# Substitutions in a minibinder against protein phosphatase 1L

The target, protein phosphatase 1L, is modelled with the sequence: MRDRDTWELIDENSCVYAIKGRRPKMEDRFSVTKDKESGISLYGIFDGHGGEFAAEFVEKHLFKELLKKLQAAVQDKSKEENLTKEFVRLLTNEILDVDMELLVKVKAAKNVAGTTALVAIVYKNLLIVANVGDSRGVICDSKGNTVPLSFDHKPDQLKERRRIRDAGGFIAYNGVWRVAGILATSRALGDFPLKDRNLVIARPDILTFDLSDLKPKFMILATDGLWDTFNNEDAVAFIKDTYEKDPYKGARSLVLQAFKNGSMDNVTVLVVTFPCSELS

The starting design is a 68-residue minibinder: GEKEYIVKLEDGTYLKIIVKPSKNKDGENIYIVTSQNLKTGKKYPPVLLYEEDFKFVSPELLVSIILQ

The predicted pose of the binder on its target:
Amino acid sequence: MRDRDTWELIDENSCVYAIKGRRPKMEDRFSVTKDKESGISLYGIFDGHGGEFAAEFVEKHLFKELLKKLQAAVQDKSKEENLTKEFVRLLTNEILDVDMELLVKVKAAKNVAGTTALVAIVYKNLLIVANVGDSRGVICDSKGNTVPLSFDHKPDQLKERRRIRDAGGFIAYNGVWRVAGILATSRALGDFPLKDRNLVIARPDILTFDLSDLKPKFMILATDGLWDTFNNEDAVAFIKDTYEKDPYKGARSLVLQAFKNGSMDNVTVLVVTFPCSELS
Amino acid sequence: GEKEYIVKLEDGTYLKIIVKPSKNKDGENIYIVTSQNLKTGKKYPPVLLYEEDFKFVSPELLVSIILQ
């Protein structure tokens, strides 16, 4: 049980800072897994809604099975030439499998909880980002440019609106656009009532990046508690100007600034710094 | 045209709902839904719907969206 106002995770080149903020409950979750033997790093943030159960379930289950499958793929010589494609397939399938497992539990309990998922895999020069929902990731390249790692799933985005309409649903605006007038994200894990109607889906959109081309300084993964008060460029500029090489100070300061700027949501920020490569 | 509905709420009061046709910034047809409780005078934030979706929204469902 979390009865705190702040949460943090700190390691050598990454940190998470999260606050309950102006909400009565903390429904954001996060996970960081670094496997030194394989060189695989996994980063995830999960913005829960309808209670904490869905975000907590995904936090506890997604990376355990995903890491095993990624490790096996790295060791399989037949996958070597198409490793990016295999990682994309494994990440997609694991997200969908976790959604199915979650739905069994929440339907049995008549629990309407759901969660976003924003997940990054880092392995050698591969960065693979899967997004389900309205959390967002951005990266600062070697020149200080802001590059998006994901695009939000909002009901009024043309692709999402068309999908929802084709499934027999609608969207309605009341402060924000909502699927069936209920959910402000068009994709999520859980949400069995909207999932059963095929109005909300858990299929991620995935972007892949070659870190040898980007040569990034850092990346930011955050829930919409940040993005309600910062655009992509402002968040990157905030970290770049002040905390580029210190992910804890960067993540903490950005969360606190989002709160000062009036964020009404839980706020979770994960910052990852990348070692400079002199041998490009 | 503009349409008006009066719906009885669970607390016994009445909600007046006005549905006005309009267009969004891209020229697509929408409805703007405004509402007011006739006993208390409370006005709710406007609700927007795409015109092509409106046929799937019953008066009862519209009330539930308004009252969220």

The site on the target comprises strand residues Ile171, Ala172, Tyr173 and Trp177, loop residues including Phe170, Asn174 and Gly181, and the helical Arg161 and Arg165. The binder's fourth strand pairs with the backbone of Tyr173, its helices gather around Phe170, and its Glu28 and Glu52 form salt bridges with Arg161 and Arg165, respectively.

All structures and binding effects described here are computed, not measured. Each candidate is built on and compared with the working design, the highest-ranked binder up to that point.

## Isoleucine in place of both Pro46 and Leu48

The paired isoleucines appear beneficial to predicted binding. On the fourth strand, Ile48 keeps leucine's backbone hydrogen bond to target Tyr173 and its packing against Tyr173 and Trp177, while loop position 46 remains peripheral. The contacts do not explain the gain, although isoleucine's preference for extended backbones may contribute. Both substitutions are carried forward.

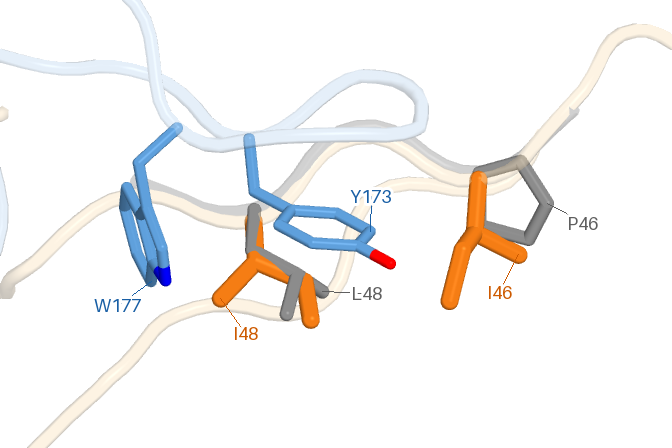
Isoleucine in place of Pro46 and Leu48 near target Tyr173 and Trp177, with old side chains gray, new ones orange and target residues blue. Dashes in these pictures mark polar contacts in a single prediction; the text goes by what most predictions agree on, which may be fewer bonds.

## Aspartate in place of Glu52, isoleucine in place of Asp53

In this binder, Asp52 with Ile53 sharply reduces predicted binding. These first-helix positions lose their respective contacts with target Arg165 and Phe170. Binder Glu51 takes over the salt bridge, which the shorter aspartate may be unable to reach, but this apparently does not compensate.

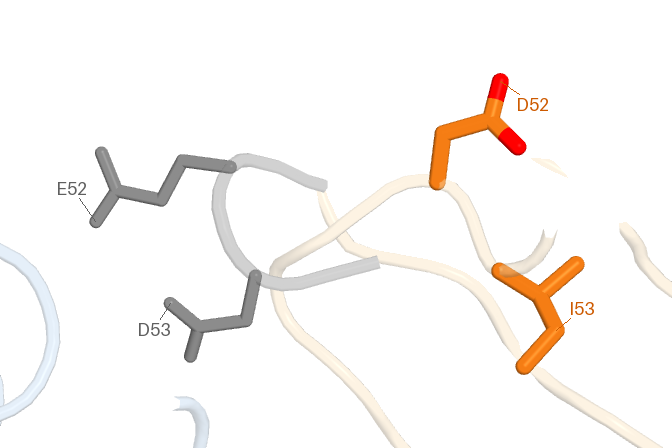
Aspartate in place of Glu52 and isoleucine in place of Asp53, with the old binder superimposed on the new pose.

## Leucine in place of Asp53, histidine in place of Gln68

The Leu53/His68 variant's predicted grip on the target is far looser than before. In the working design, Asp53 lies against target Phe170 and the terminal Gln68 hydrogen-bonds to the backbone of target Gly181. The candidate cannot be placed reliably, so its contacts offer no explanation.

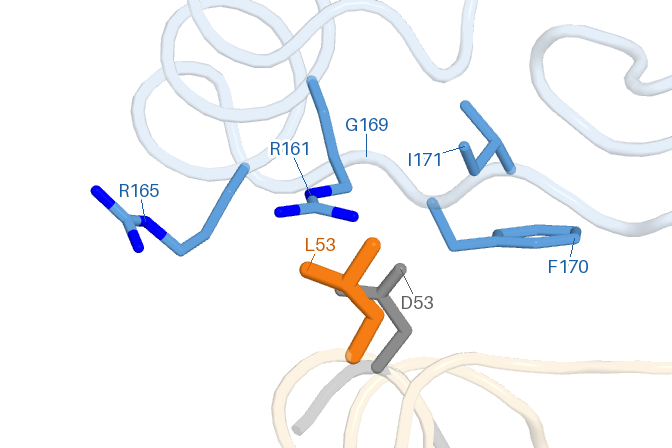
Leucine in place of Asp53, with target Arg161, Arg165 and Phe170.

## Tryptophan in place of Tyr50, threonine in place of Gln68

If Trp50 and Thr68 are introduced, the binder is expected to bind worse. On the fourth strand, tryptophan retains tyrosine's packing against target Arg161, Ile171 and Trp177 and also reaches Asp156 and Arg165, but loses the hydrogen bond to Arg161. Thr68 loses the bond to target Gly181. The wider packing may not repay these polar losses.

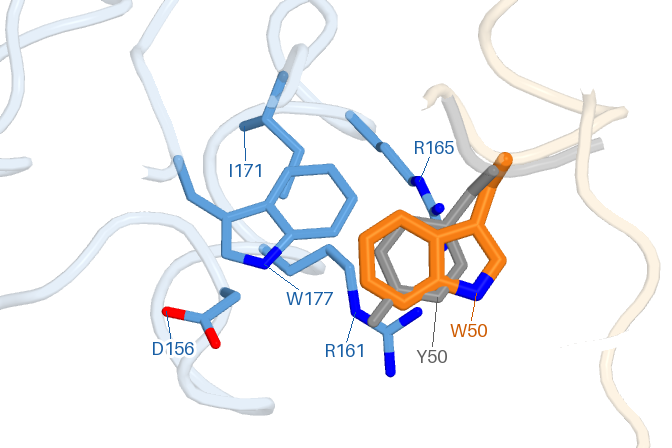
Tryptophan in place of Tyr50, among target Asp156, Arg161, Arg165, Ile171 and Trp177.

## Arginine in place of Ile46, threonine in place of Ile48

Arg46 with Thr48 appears highly detrimental to predicted binding. Threonine preserves the backbone bond to target Tyr173 but no longer packs against Tyr173 or Trp177, and position 46 stays marginal. A small polar side chain probably covers these rings poorly, though the arginine may share responsibility.

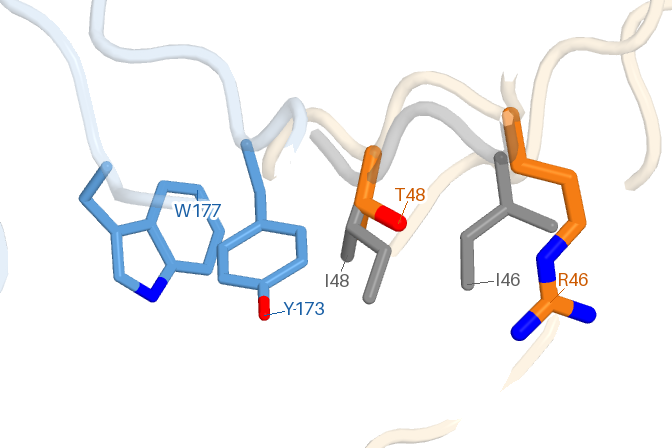
Arginine in place of Ile46 and threonine in place of Ile48, with target Tyr173 and Trp177.

## Tryptophan in place of Val57, tyrosine in place of Gln68

In this binder, Trp57 with Tyr68 leaves predicted binding essentially unaltered. Loop position 57 loses contact with target Phe170, which binder Phe54 now meets. Tyr68 exchanges the bond to target Gly181 for one to the Ile182 backbone and rests against Arg178 and Ile182. Gains and losses may cancel, and neither substitution is kept.

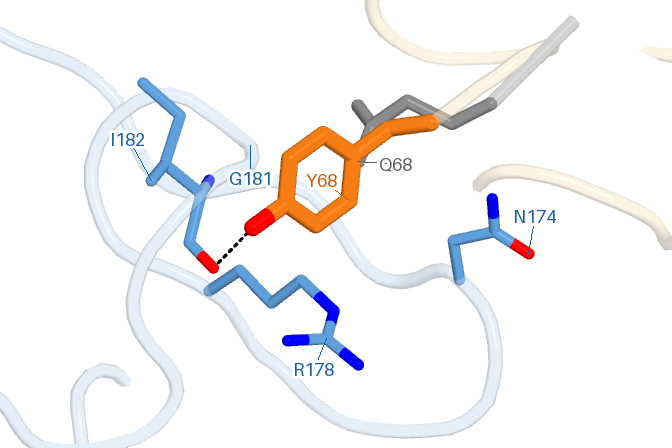
Tyrosine in place of Gln68, with target Asn174, Arg178, Gly181 and Ile182.

## Tryptophan in place of Glu28, phenylalanine in place of Ile48

The Trp28/Phe48 variant's modelled hold is much weaker than the working design's. On the third strand, Trp28 leans against target Arg161 but cannot pair with its charge as glutamate does. Phe48 keeps isoleucine's contacts, which points toward the lost salt bridge without excluding a cost from the bulky ring.

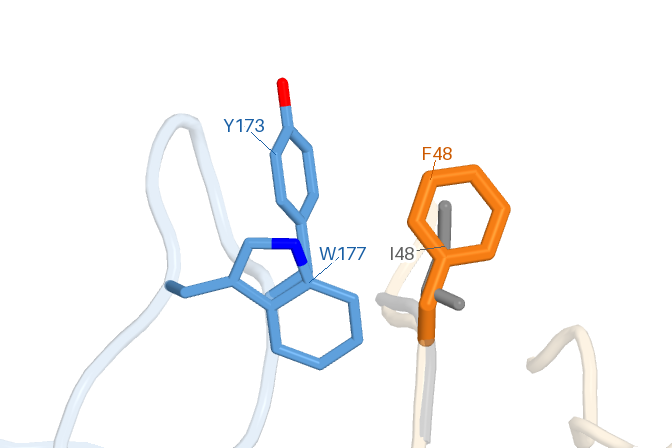
Phenylalanine in place of Ile48, beside target Tyr173 and Trp177.

## Methionine in place of Ile48, glutamate in place of Lys55

With Met48 and Glu55, the binder is expected to bind about equally well. Methionine keeps the backbone bond and packing with target Tyr173 but releases Trp177, suggesting that this contact is dispensable. Position 55, in the first helix, has no lasting target contact in either form. The working design is unchanged.

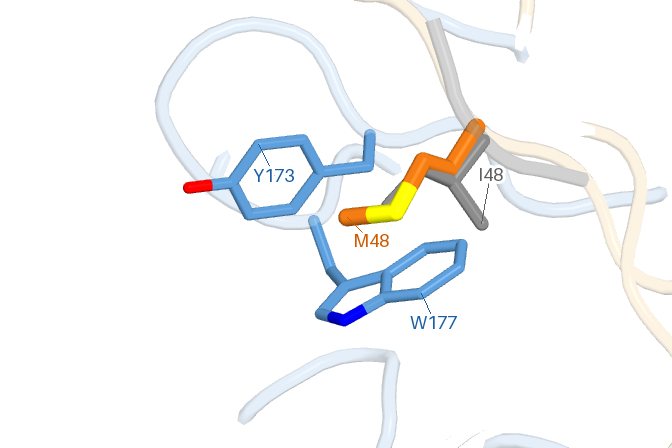
Methionine in place of Ile48, with target Tyr173 and Trp177.

## Aspartate in place of both Tyr50 and Glu52

The paired aspartates appear severely detrimental to computed binding. They remove the ring that spans target Arg161, Ile171 and Trp177 and shorten the acid that meets Arg165. No dependable binding arrangement emerges, so the cause is uncertain, but negative charge alone seems insufficient near these arginines.

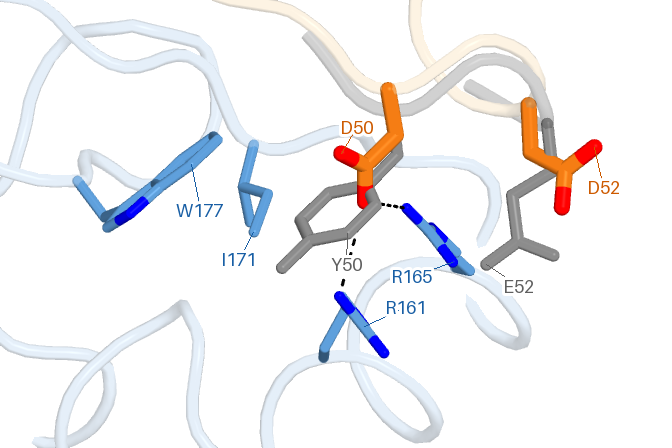
Aspartate in place of Tyr50 and Glu52, with target Arg161, Arg165, Ile171 and Trp177.

## Leucine in place of Val47, tryptophan in place of Val57

Here, Leu47 with Trp57 greatly reduces predicted binding. On the fourth strand, Val47 sits against target Asn174, which leucine only grazes. Binder residues 57 and 61 leave target Phe170 as Phe54 arrives, and Tyr50 and Gln68 lose their hydrogen bonds to the target. Because Trp57 is tolerated alongside Tyr68, leucine is the likelier cause, unless that tyrosine masks a penalty.

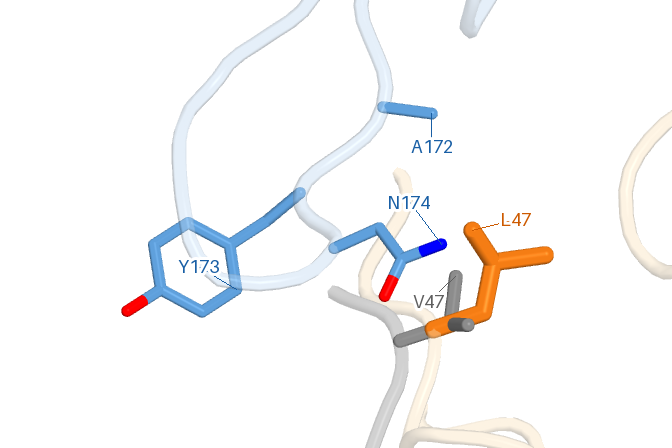
Leucine in place of Val47, near target Ala172, Tyr173 and Asn174.

## Phenylalanine in place of Ile48, tyrosine in place of Val57

The Phe48/Tyr57 variant's predicted grip is looser than before. Phe48 retains target Tyr173 but not Trp177, and Tyr57 loses Phe170. New packing by binder Asp53 on target Arg165, and by binder Phe54 on Phe170, seems not to compensate. Aromatic bulk may fit one or both positions poorly.

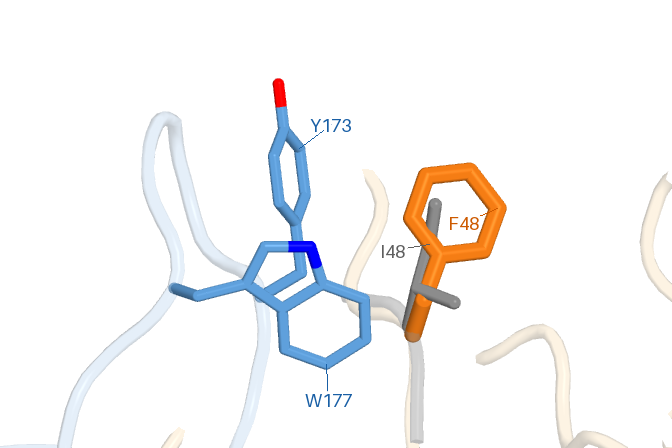
Phenylalanine in place of Ile48, with target Tyr173 and Trp177.

## Glutamine in place of Ile46, glutamate in place of Ile48

If Gln46 and Glu48 are introduced, the binder is predicted to bind far worse. Position 46 still only brushes the target, while Glu48 keeps target Tyr173 and loses Trp177. Methionine makes the same contacts without apparent penalty, so a charge against the aromatic surface, or the removal of Ile46, is a more plausible cause.

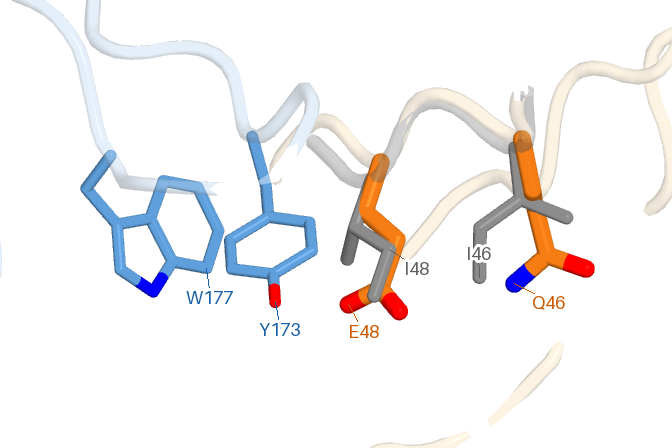
Glutamine in place of Ile46 and glutamate in place of Ile48, with target Tyr173 and Trp177.

## Tryptophan in place of Glu52, methionine in place of Asp53

Trp52 with Met53 appears strongly detrimental to modelled binding. Large nonpolar groups replace the acids that meet target Arg165 and Phe170. The resulting complex is too uncertain to show whether bulk or lost charge is responsible.

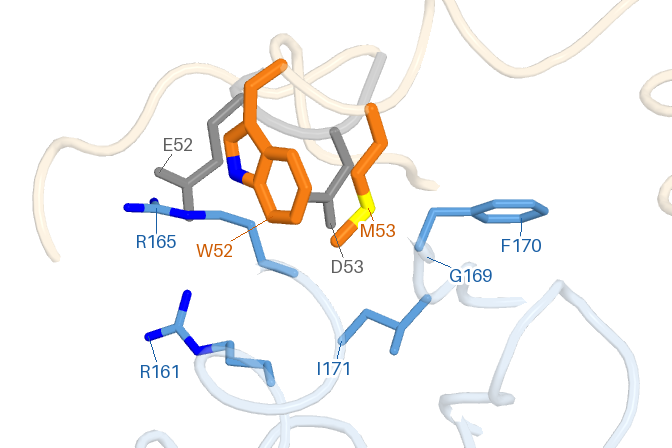
Tryptophan in place of Glu52 and methionine in place of Asp53, with target Arg161, Arg165 and Phe170.

## Methionine in place of Ile48, lysine in place of Phe56

In this binder, Met48 with Lys56 boosts predicted binding. Whereas Phe56, in the first helix, only skims target Gly169, lysine hydrogen-bonds to its backbone. Further bonds link binder Tyr50 to target Asp156 and binder Asp53 to the target's Ile171 backbone. Met48 again releases Trp177, and its neutral result alongside Glu55 suggests that position 56 drives the gain. Both substitutions enter the working design.

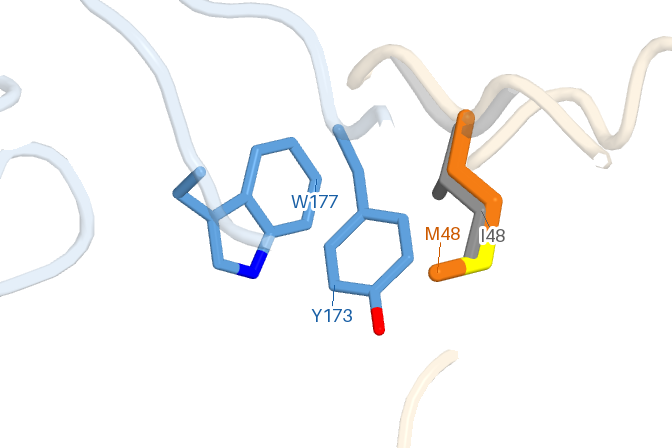
Methionine in place of Ile48, near target Tyr173 and Trp177.

## Isoleucine in place of Val47, threonine in place of Met48

The Ile47/Thr48 variant's computed grip is looser than that of the new working design. The two positions keep their contacts with target Asn174 and Tyr173, but Ile65, in the binder's second helix, loses its packing on Ala172 and its backbone bond to Asn174. Changes along the strand may therefore disturb how this helix sits.

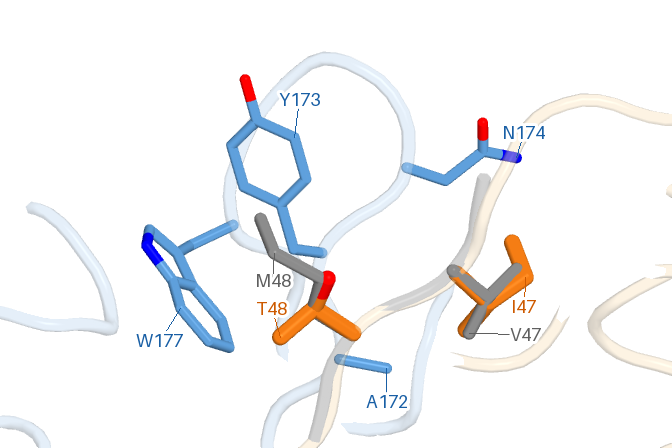
Isoleucine in place of Val47 and threonine in place of Met48, with target Ala172, Tyr173, Asn174 and Trp177.

## Valine in place of Glu52, isoleucine in place of Lys56

With Val52 and Ile56, the binder is expected to bind better. Valine trades the salt bridge to target Arg165 for packing against it, and isoleucine trades the Gly169 bond for packing on target Phe170. Binder Leu49 leaves Phe170, and Asp53 loses its bond to target Ile171. Compact nonpolar contacts plausibly outweigh these losses, and both substitutions are retained.

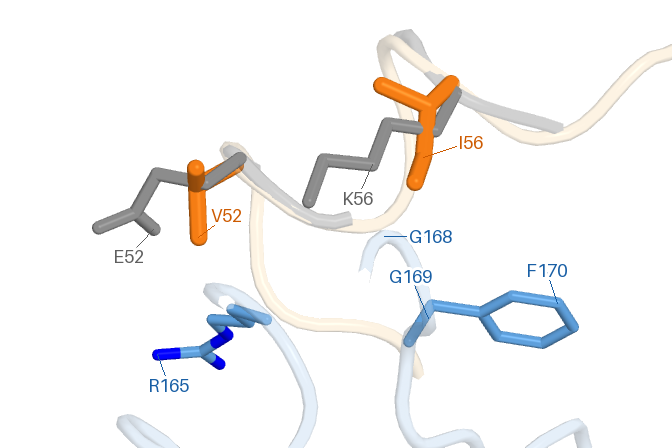
Valine in place of Glu52 and isoleucine in place of Lys56, with target Arg165, Gly168, Gly169 and Phe170.

## Glutamine in place of Glu28, alanine in place of Val52

Gln28 with Ala52 appears very detrimental to predicted binding. Neutral glutamine forfeits the salt bridge and scarcely meets target Arg161, while Ala52 offers Arg165 a backbone hydrogen bond instead of valine's packing. Either loss could dominate, despite binder Leu49 regaining target Phe170 and Asp53 regaining its bond to Ile171.

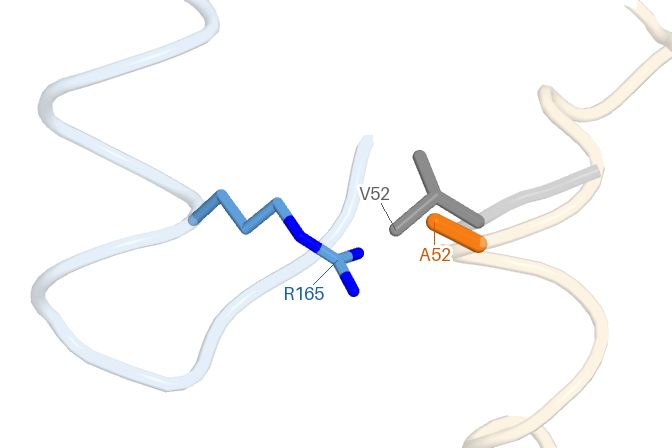
Alanine in place of Val52, beside target Arg165.

## The resulting design and the target's preferences

The best design overall carries isoleucine in place of Pro46, methionine in place of Leu48, valine in place of Glu52 and isoleucine in place of Phe56. It is predicted to bind far better than the start, with a confidently modelled interface.

Its sequence is: GEKEYIVKLEDGTYLKIIVKPSKNKDGENIYIVTSQNLKTGKKYPIVMLYEVDFKIVSPELLVSIILQ

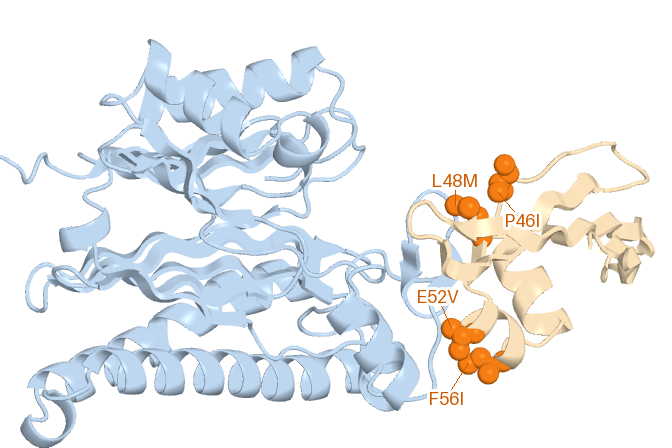
The whole final complex, with the target pale blue, the binder pale orange and side chains that differ from the start as orange spheres.

The predictions favor a binder strand paired with target Tyr173, bearing valine at 47, methionine or isoleucine at 48, and tyrosine at 50 against target Arg161, Ile171 and Trp177. Around target Phe170 they favor the aliphatic Ile56, Val57, Leu61 and Ile65. Binder Leu49 and Ile65 cover target Ala172, and Gln68 bonds to the Gly181 backbone. The target's arginines appear to want both charge and packing: binder Glu28 pairs with Arg161, while Asp53 now pairs with Arg165 and Val52 rests against it.

The predictions disfavor candidates that remove the acid at 28 or 53, replace Tyr50, enlarge Val47, put threonine, glutamate or phenylalanine at 48, or put aspartate, alanine or tryptophan at 52. Aromatic residues at 57 lose contact with Phe170 and bring no evident benefit. Because every candidate combines substitutions, each preference at a single position remains an inference.